# Tuning a nanobody against phosphoribosyl-ATP pyrophosphatase

The target is phosphoribosyl-ATP pyrophosphatase from Bacillota.

Target sequence: MDDTLKKLYQVVISRKEQPQEGSYTCYLFEKGLDKILKKVGEECAETIIAAKNGVQADTVGEISDLIYHLTVMMVQQGIPLEAVMEELEHRSQKIGNLKQFHVSDHNT

Starting nanobody, numbered sequentially along the chain: QVQLQESGGGLVQAGGSLRLSCAVSGIRVSKALMYWYRQAPGKQRELVAIIKDEDEREYADSAKGRFTISRDNTKNTVYLQMDNLKPEDTAVYYCNAPHRLFDYWGQGTQVTVSS

Computed backbone of the complex, before any changes:
């Protein structure tokens, strides 16, 4: 699973560094940041619509399209995938360190 | 699964008209770049028309003024209306969608223009 996001990011990087005629990813980079951001917003709205319609396969498709366009945005902005993953990992470690749920001597 | 299937080709007299259809599944044509290409015998495949995700249209010089690309979002279908056909338009016509990381092609439909 983690490898899939890394592979996606690597492919998107390669499309920016070595443009290919007819590539949709290259088209997005040619159009620039405003186009990429518009696509992110559209896919977010489509994800909401798909979720409310209740067909899980459609929702999976829209989530996948949103993740793809977010990945294009990260590459366009120079945001490393590792920076996002490190932030999520940091938050997850704080969740796992909730030892404060132990019963204290004063409350028993 | 993404699939593109062309139809509407055939034999037509010079000066005549044809409408090609590309039925699409697995991609919403309203949100995609959609292309028509053609390949004549012994020649390289060449671009004919583009319809972009915001309805901008572009045409090769050989097609301008005679061909019209369009789409029907309800049927998820892209069309190429070809008017005033000439023998030089004889080719296999391909529908193409560069979608995300992948490049999808139909199998093509033969158009033959007799003089």
């Amino acid at each position: 699973m983690d490898d899939t996001l890394k592979k996606l990011y690597q492919v998107v990087i390669s499309r920016k560094e070595q443009p290919q005629e007819g590539s949709y990813t290259c088209y997005l980079f040619e159009k620039g940041l405003d186009k990429i951001l518009k696509k992110v917003g559209e896919e977010c709205a489509e994800t909401i619509i798909a979720a409310k319609n209740g067909v899980q396969a459609d929702t999976v498709g829209e989530i996948s399209d949103l993740i793809y366009h977010l990945t294009v945005m990260m590459v366009q902005q120079g945001i490393p995938l590792e920076a996002v993953m490190e932030e999520l990992e940091h938050r997850s470690q704080k969740i796992g360190n909730l030892k404060q749920f132990h019963v204290s001597d004063h409350n028993t | 699964q993404v699939q593109l299937q062309e139809s509407g080709g055939g034999l037509v007299q010079a000066g005549g008209s044809l409408r090609l259809s590309c039925a699409v599944s697995g991609i919403r044509v309203s949100k995609a770049l959609m292309y028509w290409y053609r390949q004549a015998p012994g020649k390289q495949r060449e671009l004919v028309a583009i319809i972009k995700d915001e309805d901008e249209r572009e045409y090769a010089d050989s097609a301008k003024g005679r061909f019209t690309i369009s789409r029907d979002n309800t049927k998820n279908t892209v069309y190429l209306q070809m008017d005033n056909l000439k023998p030089e338009d004889t080719a296999v016509y391909y529908c193409n969608a560069p979608h995300r990381l992948f490049d999808y092609w139909g199998q093509g439909t033969q158009v033959t223009v007799s003089s």

All structures and binding outcomes here are computed, not measured.

## 1. R28K+R100L

Is R28K+R100L a poorer predicted binder than the starting design?

Prediction: No, it is a better one, and becomes the baseline.

In the binder's CDR1, Lys28 drops arginine's salt bridges to target Glu46 and Glu62. In CDR3, Leu100 gives up those to target Glu43 and Asp65, but still rests against Tyr24 and Tyr68 and keeps a backbone hydrogen bond to Thr25. Burying charge is costly, so the bridges may be worth less than they look.

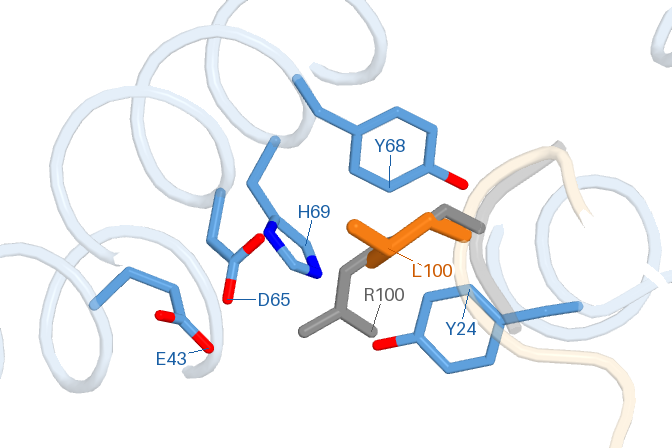
R100L, with the old side chain gray, the new one orange, and target Tyr24, Glu43, Asp65 and Tyr68 blue. The close-ups each come from a single predicted structure, whose polar contacts are dashed; some don't hold up in repeat predictions, and the text doesn't count them.

## 2. S30Y+F102N

Is S30Y+F102N expected to bind the target worse?

Prediction: No, better. Both replacements carry forward.

Binder Ser30 has no lasting partner, whereas Tyr30 lies against target Glu46 and hydrogen-bonds to it. Binder position 102 makes no stable contact either way. The new bond is a tempting explanation, but neither replacement is tested alone.

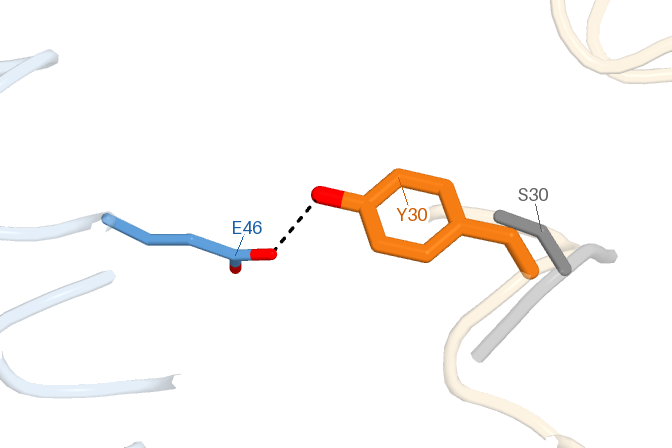
S30Y beside target Glu46.

## 3. K31R+E54L

Would K31R+E54L be modelled as binding weaker than the baseline, or stronger?

Prediction: Much weaker, most likely. The baseline stays.

Binder Arg31 keeps lysine's salt bridges to target Glu43, Glu46, Glu62 and Asp65, while Leu54 loses glutamate's bridges to target Lys35 and Lys38. That loss need not be the cause: the bulkier arginine may fit the acidic cluster less well.

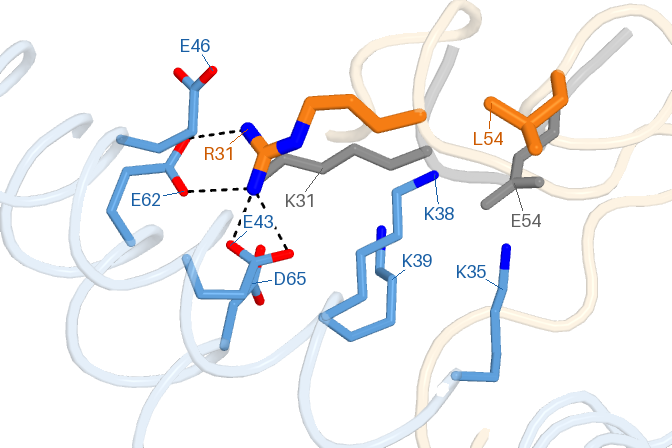
K31R+E54L with target Lys35, Lys38, Glu43, Glu46, Glu62 and Asp65.

## 4. P98A

Does P98A make a poorer predicted binder than the baseline?

Prediction: No, a better one, and it is kept.

Binder Pro98 sits against target Gly22, whereas alanine only grazes Gly22 and Tyr24. Binder Tyr35 gains a hydrogen bond to the Gly22 backbone, suggesting that removing the rigid ring lets the neighboring surfaces settle together.

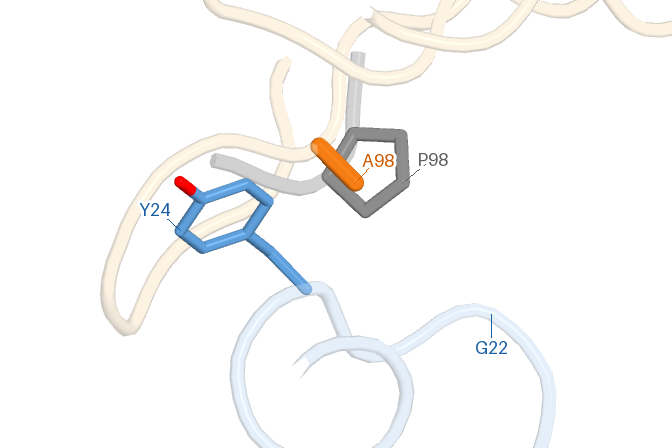
P98A near target Gly22 and Tyr24.

## 5. D53I

Should we expect D53I to bind worse?

Prediction: Yes, worse, so aspartate stays.

In CDR2, binder Asp53 hydrogen-bonds to target Tyr27 and forms a salt bridge with Lys35. Isoleucine leans on the target's Tyr24 and Tyr27 but can make neither polar link, and the hydrophobic contact apparently does not compensate.

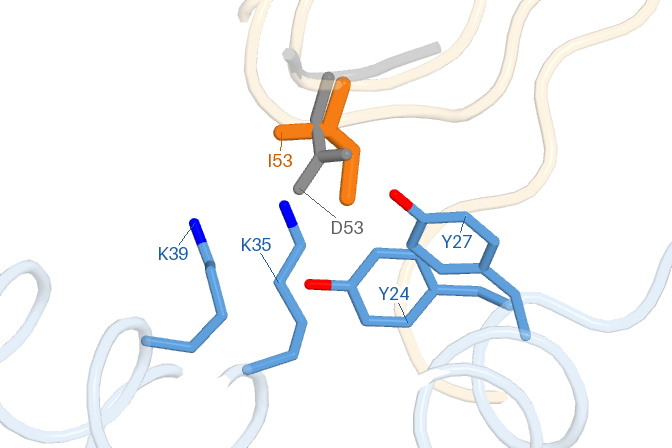
D53I with target Tyr24, Tyr27 and Lys35.

## 6. L33F+L100F

Would L33F+L100F weaken or strengthen predicted binding?

Prediction: Weaken it greatly, most likely. Neither is kept.

Binder Phe33 meets target Tyr24 and Tyr27, as leucine does. Binder Phe100 spreads beyond target Tyr68 to Tyr24, Asp65 and His69, while binder Glu56 loses its salt bridge to target Lys31. The two rings may crowd the site despite the added contact.

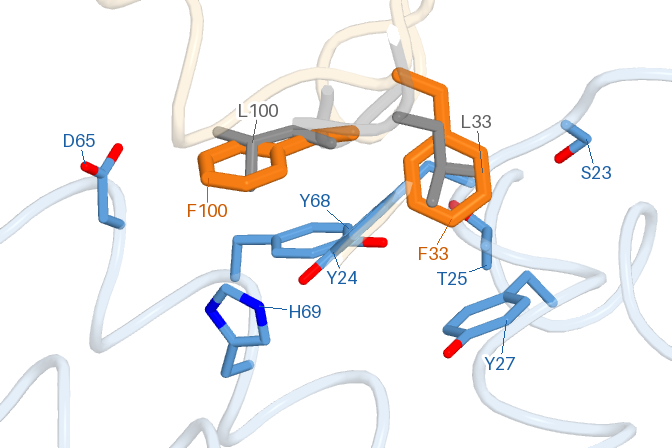
L33F+L100F among target Tyr24, Tyr27, Asp65, Tyr68 and His69.

## 7. H99F+L100Q

Is H99F+L100Q predicted to be a poorer binder?

Prediction: No, a better binder, and the new baseline.

Binder Gln100 preserves the contacts with target Thr25 and Tyr68 and adds a hydrogen bond to Asp65, plausibly a good use of a neutral amide. Binder Phe99, like histidine, only brushes target Tyr24 and Asp65, and binder Tyr35 loses its bond to Gly22. Either replacement could contribute.

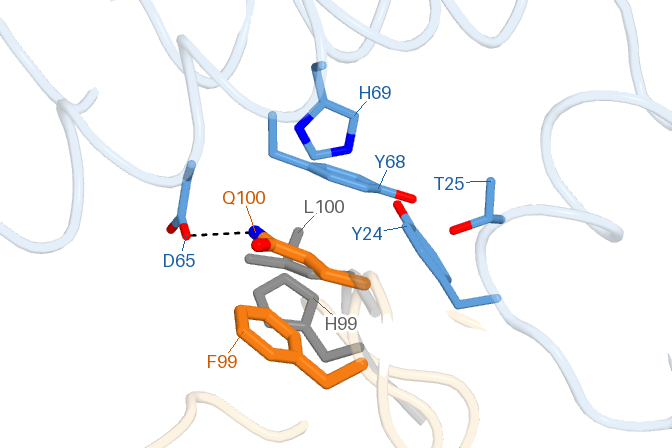
H99F+L100Q with target Tyr24, Thr25, Asp65 and Tyr68.

## 8. D53Q+E54W

Is D53Q+E54W expected to bind worse?

Prediction: No, about equally. The baseline holds.

Binder Gln53 trades polar links to target Tyr27 and Lys35 for a hydrogen bond to Lys39. Binder Trp54 lies along target Lys35, Lys38 and Lys39, losing glutamate's salt bridges but replacing a like-charge approach to Glu42 with a hydrogen bond. Gains and losses seem to cancel.

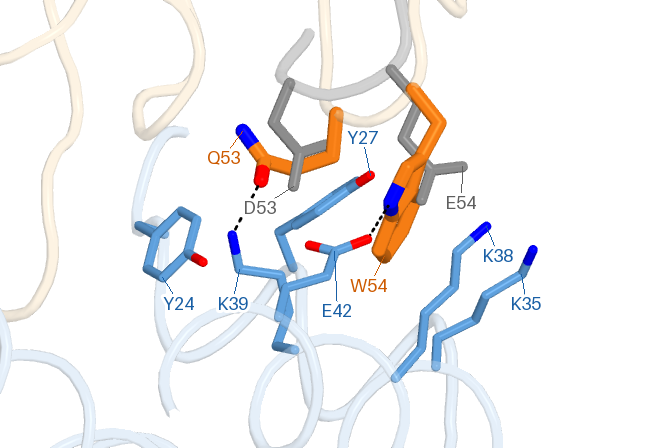
D53Q+E54W with target Tyr27, Lys35, Lys38, Lys39 and Glu42.

## 9. K28G+Y35L+K52A+D53Q

Would predicted binding be weaker or stronger with K28G+Y35L+K52A+D53Q?

Prediction: Weaker, most likely, so the set is dropped.

Binder Gln53 hydrogen-bonds to target Tyr24 and Lys35 in place of aspartate's Tyr27 bond and Lys35 salt bridge. Binder Ala52 still meets Tyr27, and positions 28 and 35 have little contact to lose. Binder Lys31 also loses its bridge to target Glu43, leaving several possible causes.

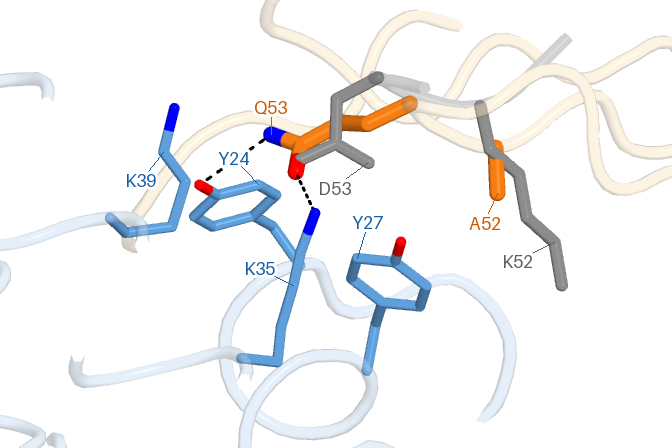
K52A+D53Q near target Tyr24, Tyr27 and Lys35.

## 10. Q100V

Is Q100V a poorer predicted binder than the baseline?

Prediction: No, an equivalent one. Glutamine remains.

Valine keeps the backbone bond to target Thr25 and the contact with Tyr68, but its side chain cannot hydrogen-bond to Asp65. Binder Phe99 now settles against target Tyr24, Asp65 and His69. Either that compensates, or the lost bond matters little.

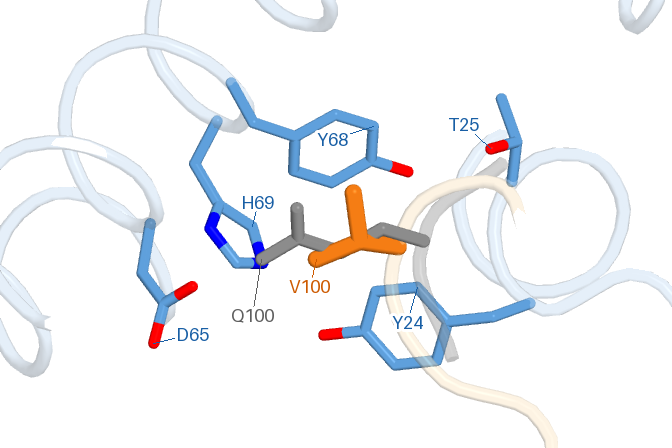
Q100V with target Thr25, Asp65 and Tyr68.

## 11. E54D+E56D+R57T+L101I

Should we expect E54D+E56D+R57T+L101I to bind worse?

Prediction: No, better. All four join the baseline.

The binder's shorter Asp54 loses salt bridges to target Lys35 and Lys38, and Asp56 loses the one to target Lys31. Binder position 57 still has no regular partner. Like leucine, binder Ile101 nestles against target Leu8, Val11 and Tyr68, with a backbone bond to Arg15. These contacts do not explain the gain.

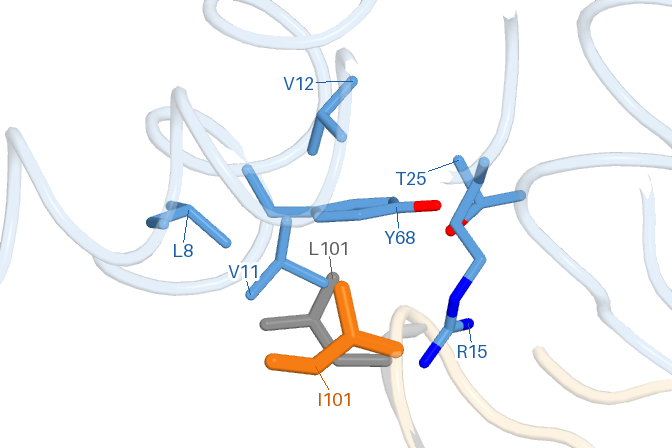
L101I with target Leu8, Val11, Arg15 and Tyr68.

## 12. L33Y+D53T+D54S+I101Y

Would L33Y+D53T+D54S+I101Y be modelled as binding weaker or stronger?

Prediction: Far weaker, most likely. It is set aside.

The variant cannot be placed reliably on the target, so its contacts are unknown. In the baseline, Leu33 and Asp53 engage target Tyr27, and Ile101 covers the patch around target Leu8. Larger, more polar tyrosines may suit those surfaces poorly.

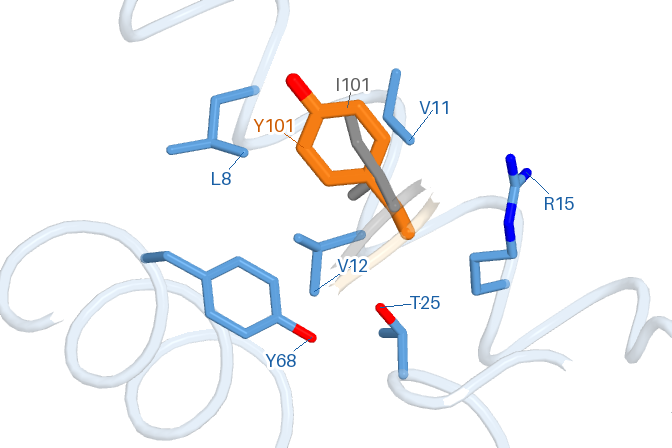
I101Y with target Leu8, Val11, Val12 and Tyr68.

## 13. K31R+Y35K+D53W+Q100F

Does K31R+Y35K+D53W+Q100F make a poorer predicted binder?

Prediction: Yes, a far poorer one. The baseline stands.

Again, no trustworthy binding geometry emerges. Binder Lys31, Asp53 and Gln100 normally make polar links to the target's acidic cluster or to its Tyr27 and Lys35. Enlarging all three could disrupt the fit, but no single replacement can be blamed.

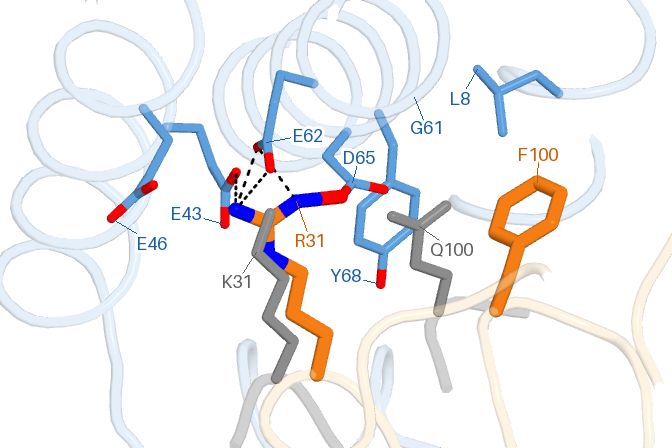
K31R+Q100F with target Glu43, Glu46, Glu62, Asp65 and Tyr68.

## 14. D54E+F99H+Q100R+I101L

Is D54E+F99H+Q100R+I101L expected to bind worse?

Prediction: Yes, much worse, and it is discarded.

Restoring these starting residues brings back salt bridges from binder Glu54 to target Lys35 and Lys38, and from binder Arg100 to target Glu43 and Asp65. However, Glu54 again approaches the target's like-charged Glu42, and binder Tyr30 no longer lies against Glu46. Arg100 may also compete with binder Lys31 for the same acids.

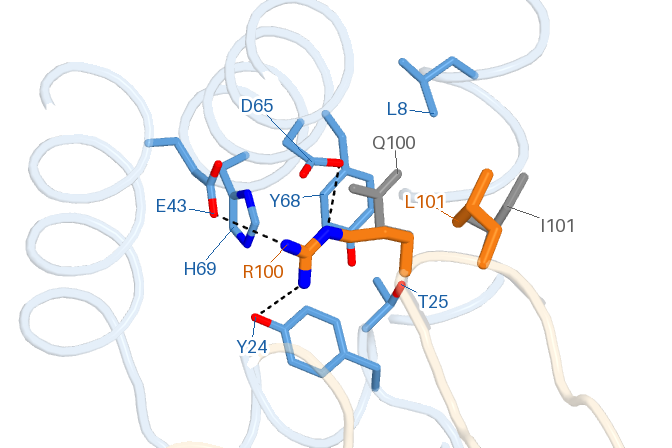
Q100R+I101L with target Leu8, Glu43, Asp65 and Tyr68.

## 15. Y30R+L33P

Would Y30R+L33P weaken or strengthen predicted binding?

Prediction: Weaken it sharply, most likely. Neither carries forward.

Binder Arg30 swaps tyrosine's contacts with target Glu46 for salt bridges to Glu46 and Glu62. Binder Pro33 keeps target Tyr24 but loses Tyr27, and binder Asp53 lets go of Tyr27 too. Proline may distort CDR1, loosening the hold on that ring.

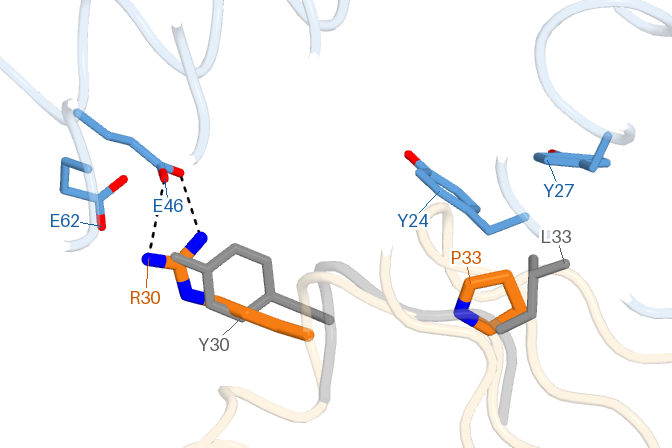
Y30R+L33P with target Tyr24, Tyr27, Glu46 and Glu62.

## 16. D53S+F99I

Is D53S+F99I predicted to be a poorer binder?

Prediction: Yes, a poorer one. The baseline is unchanged.

Small, uncharged binder Ser53 only skims target Tyr27 and Lys35, losing aspartate's hydrogen bond and salt bridge. Binder position 99 makes marginal contact before and after, so position 53 is the likelier cause, in line with D53I.

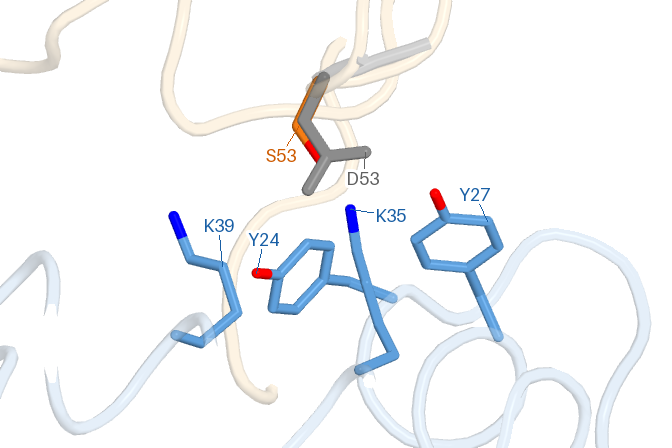
D53S near target Tyr24, Tyr27 and Lys35.

## 17. L33V+A98V+F99Y+I101F

Should we expect L33V+A98V+F99Y+I101F to bind worse?

Prediction: Yes, far worse. None is kept.

Binder Val98 closes on target Tyr24, Tyr99 hydrogen-bonds to target Glu43 and Asp65, and Phe101 reaches target Val12. But binder Val33 loses Tyr24, and CDR3's backbone bonds to target Thr25 and Arg15 disappear. The added bulk may push the loop out of position.

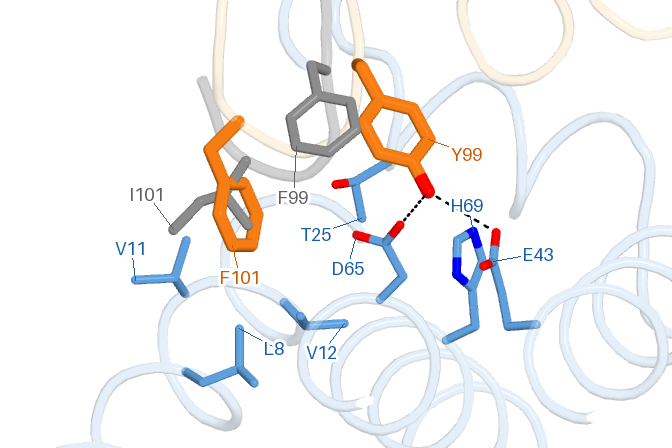
F99Y+I101F with target Leu8, Val12, Thr25, Glu43 and Asp65.

## 18. Y30T

Would predicted binding be weaker or stronger with Y30T?

Prediction: Probably neither; roughly equal. Tyrosine stays.

Binder Thr30 gives up both the hydrogen bond and the close contact with target Glu46 at no evident cost. That interaction looks dispensable here, which cautions against crediting it for variant 2.

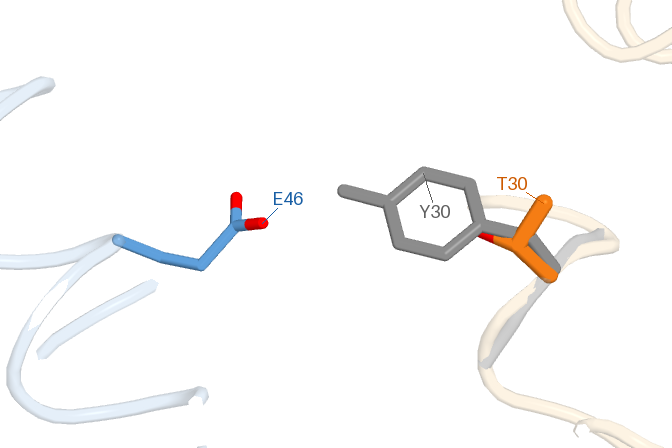
Y30T beside target Glu46.

## 19. Y30S+F99Y+Q100L+I101L

Is Y30S+F99Y+Q100L+I101L a poorer predicted binder than the baseline?

Prediction: Yes, poorer, so it is not adopted.

Binder Ser30 loses target Glu46. Binder Leu100 drops the hydrogen bond to target Asp65 while Tyr99 gains one, and Leu101 keeps isoleucine's partners. Similar losses are tolerated separately in variants 10 and 18, so the contacts leave this decline unexplained.

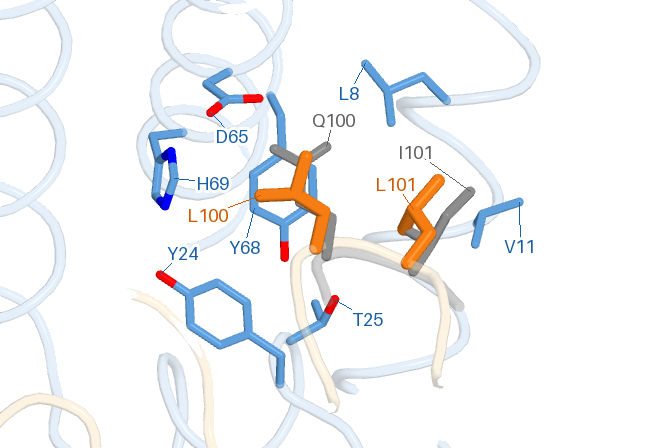
Q100L+I101L with target Leu8, Val11, Tyr24, Asp65 and Tyr68.

## What this target wants from a binder

The best design is variant 11, predicted to bind far better than the start, with a confidently modelled interface. It carries R28K+S30Y+E54D+E56D+R57T+P98A+H99F+R100Q+L101I+F102N.

Final sequence: QVQLQESGGGLVQAGGSLRLSCAVSGIKVYKALMYWYRQAPGKQRELVAIIKDDDDTEYADSAKGRFTISRDNTKNTVYLQMDNLKPEDTAVYYCNAAFQINDYWGQGTQVTVSS

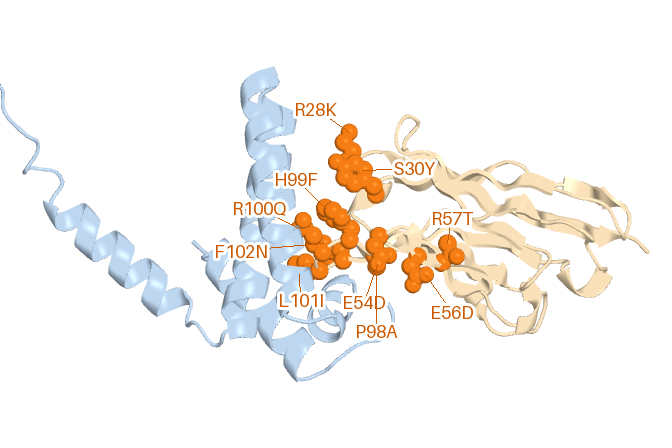
The final complex, with the target pale blue, the binder pale orange, and side chains that differ from the start as orange spheres.

In CDR1 and CDR2, the predictions favor keeping three original residues. Binder Lys31 pairs with the target's acidic cluster of Glu43, Glu46, Glu62 and Asp65. Leu33 offers a medium-sized hydrophobic side chain to target Tyr24 and Tyr27, and Asp53 offers a short acid to target Tyr27 and Lys35. Every variant that changes position 31 or 33 is predicted to be far worse, though none changes either alone.

In CDR3, they favor a small alanine over proline at 98, and backbone bonds from positions 100 and 101 to target Thr25 and Arg15. Position 100 suits a modest, uncharged side chain against target Tyr68, with glutamine and valine about equal. Position 101 suits an aliphatic one, such as isoleucine, against target Leu8, Val11 and Tyr68.

The predictions lean against aromatic rings at binder positions 33, 100 and 101, arginine at 31 or 100, and proline at 33, although that evidence comes from combined replacements. Extra salt bridges and broader contact bring no dependable reward, and the favored designs preserve the fit of these few central residues.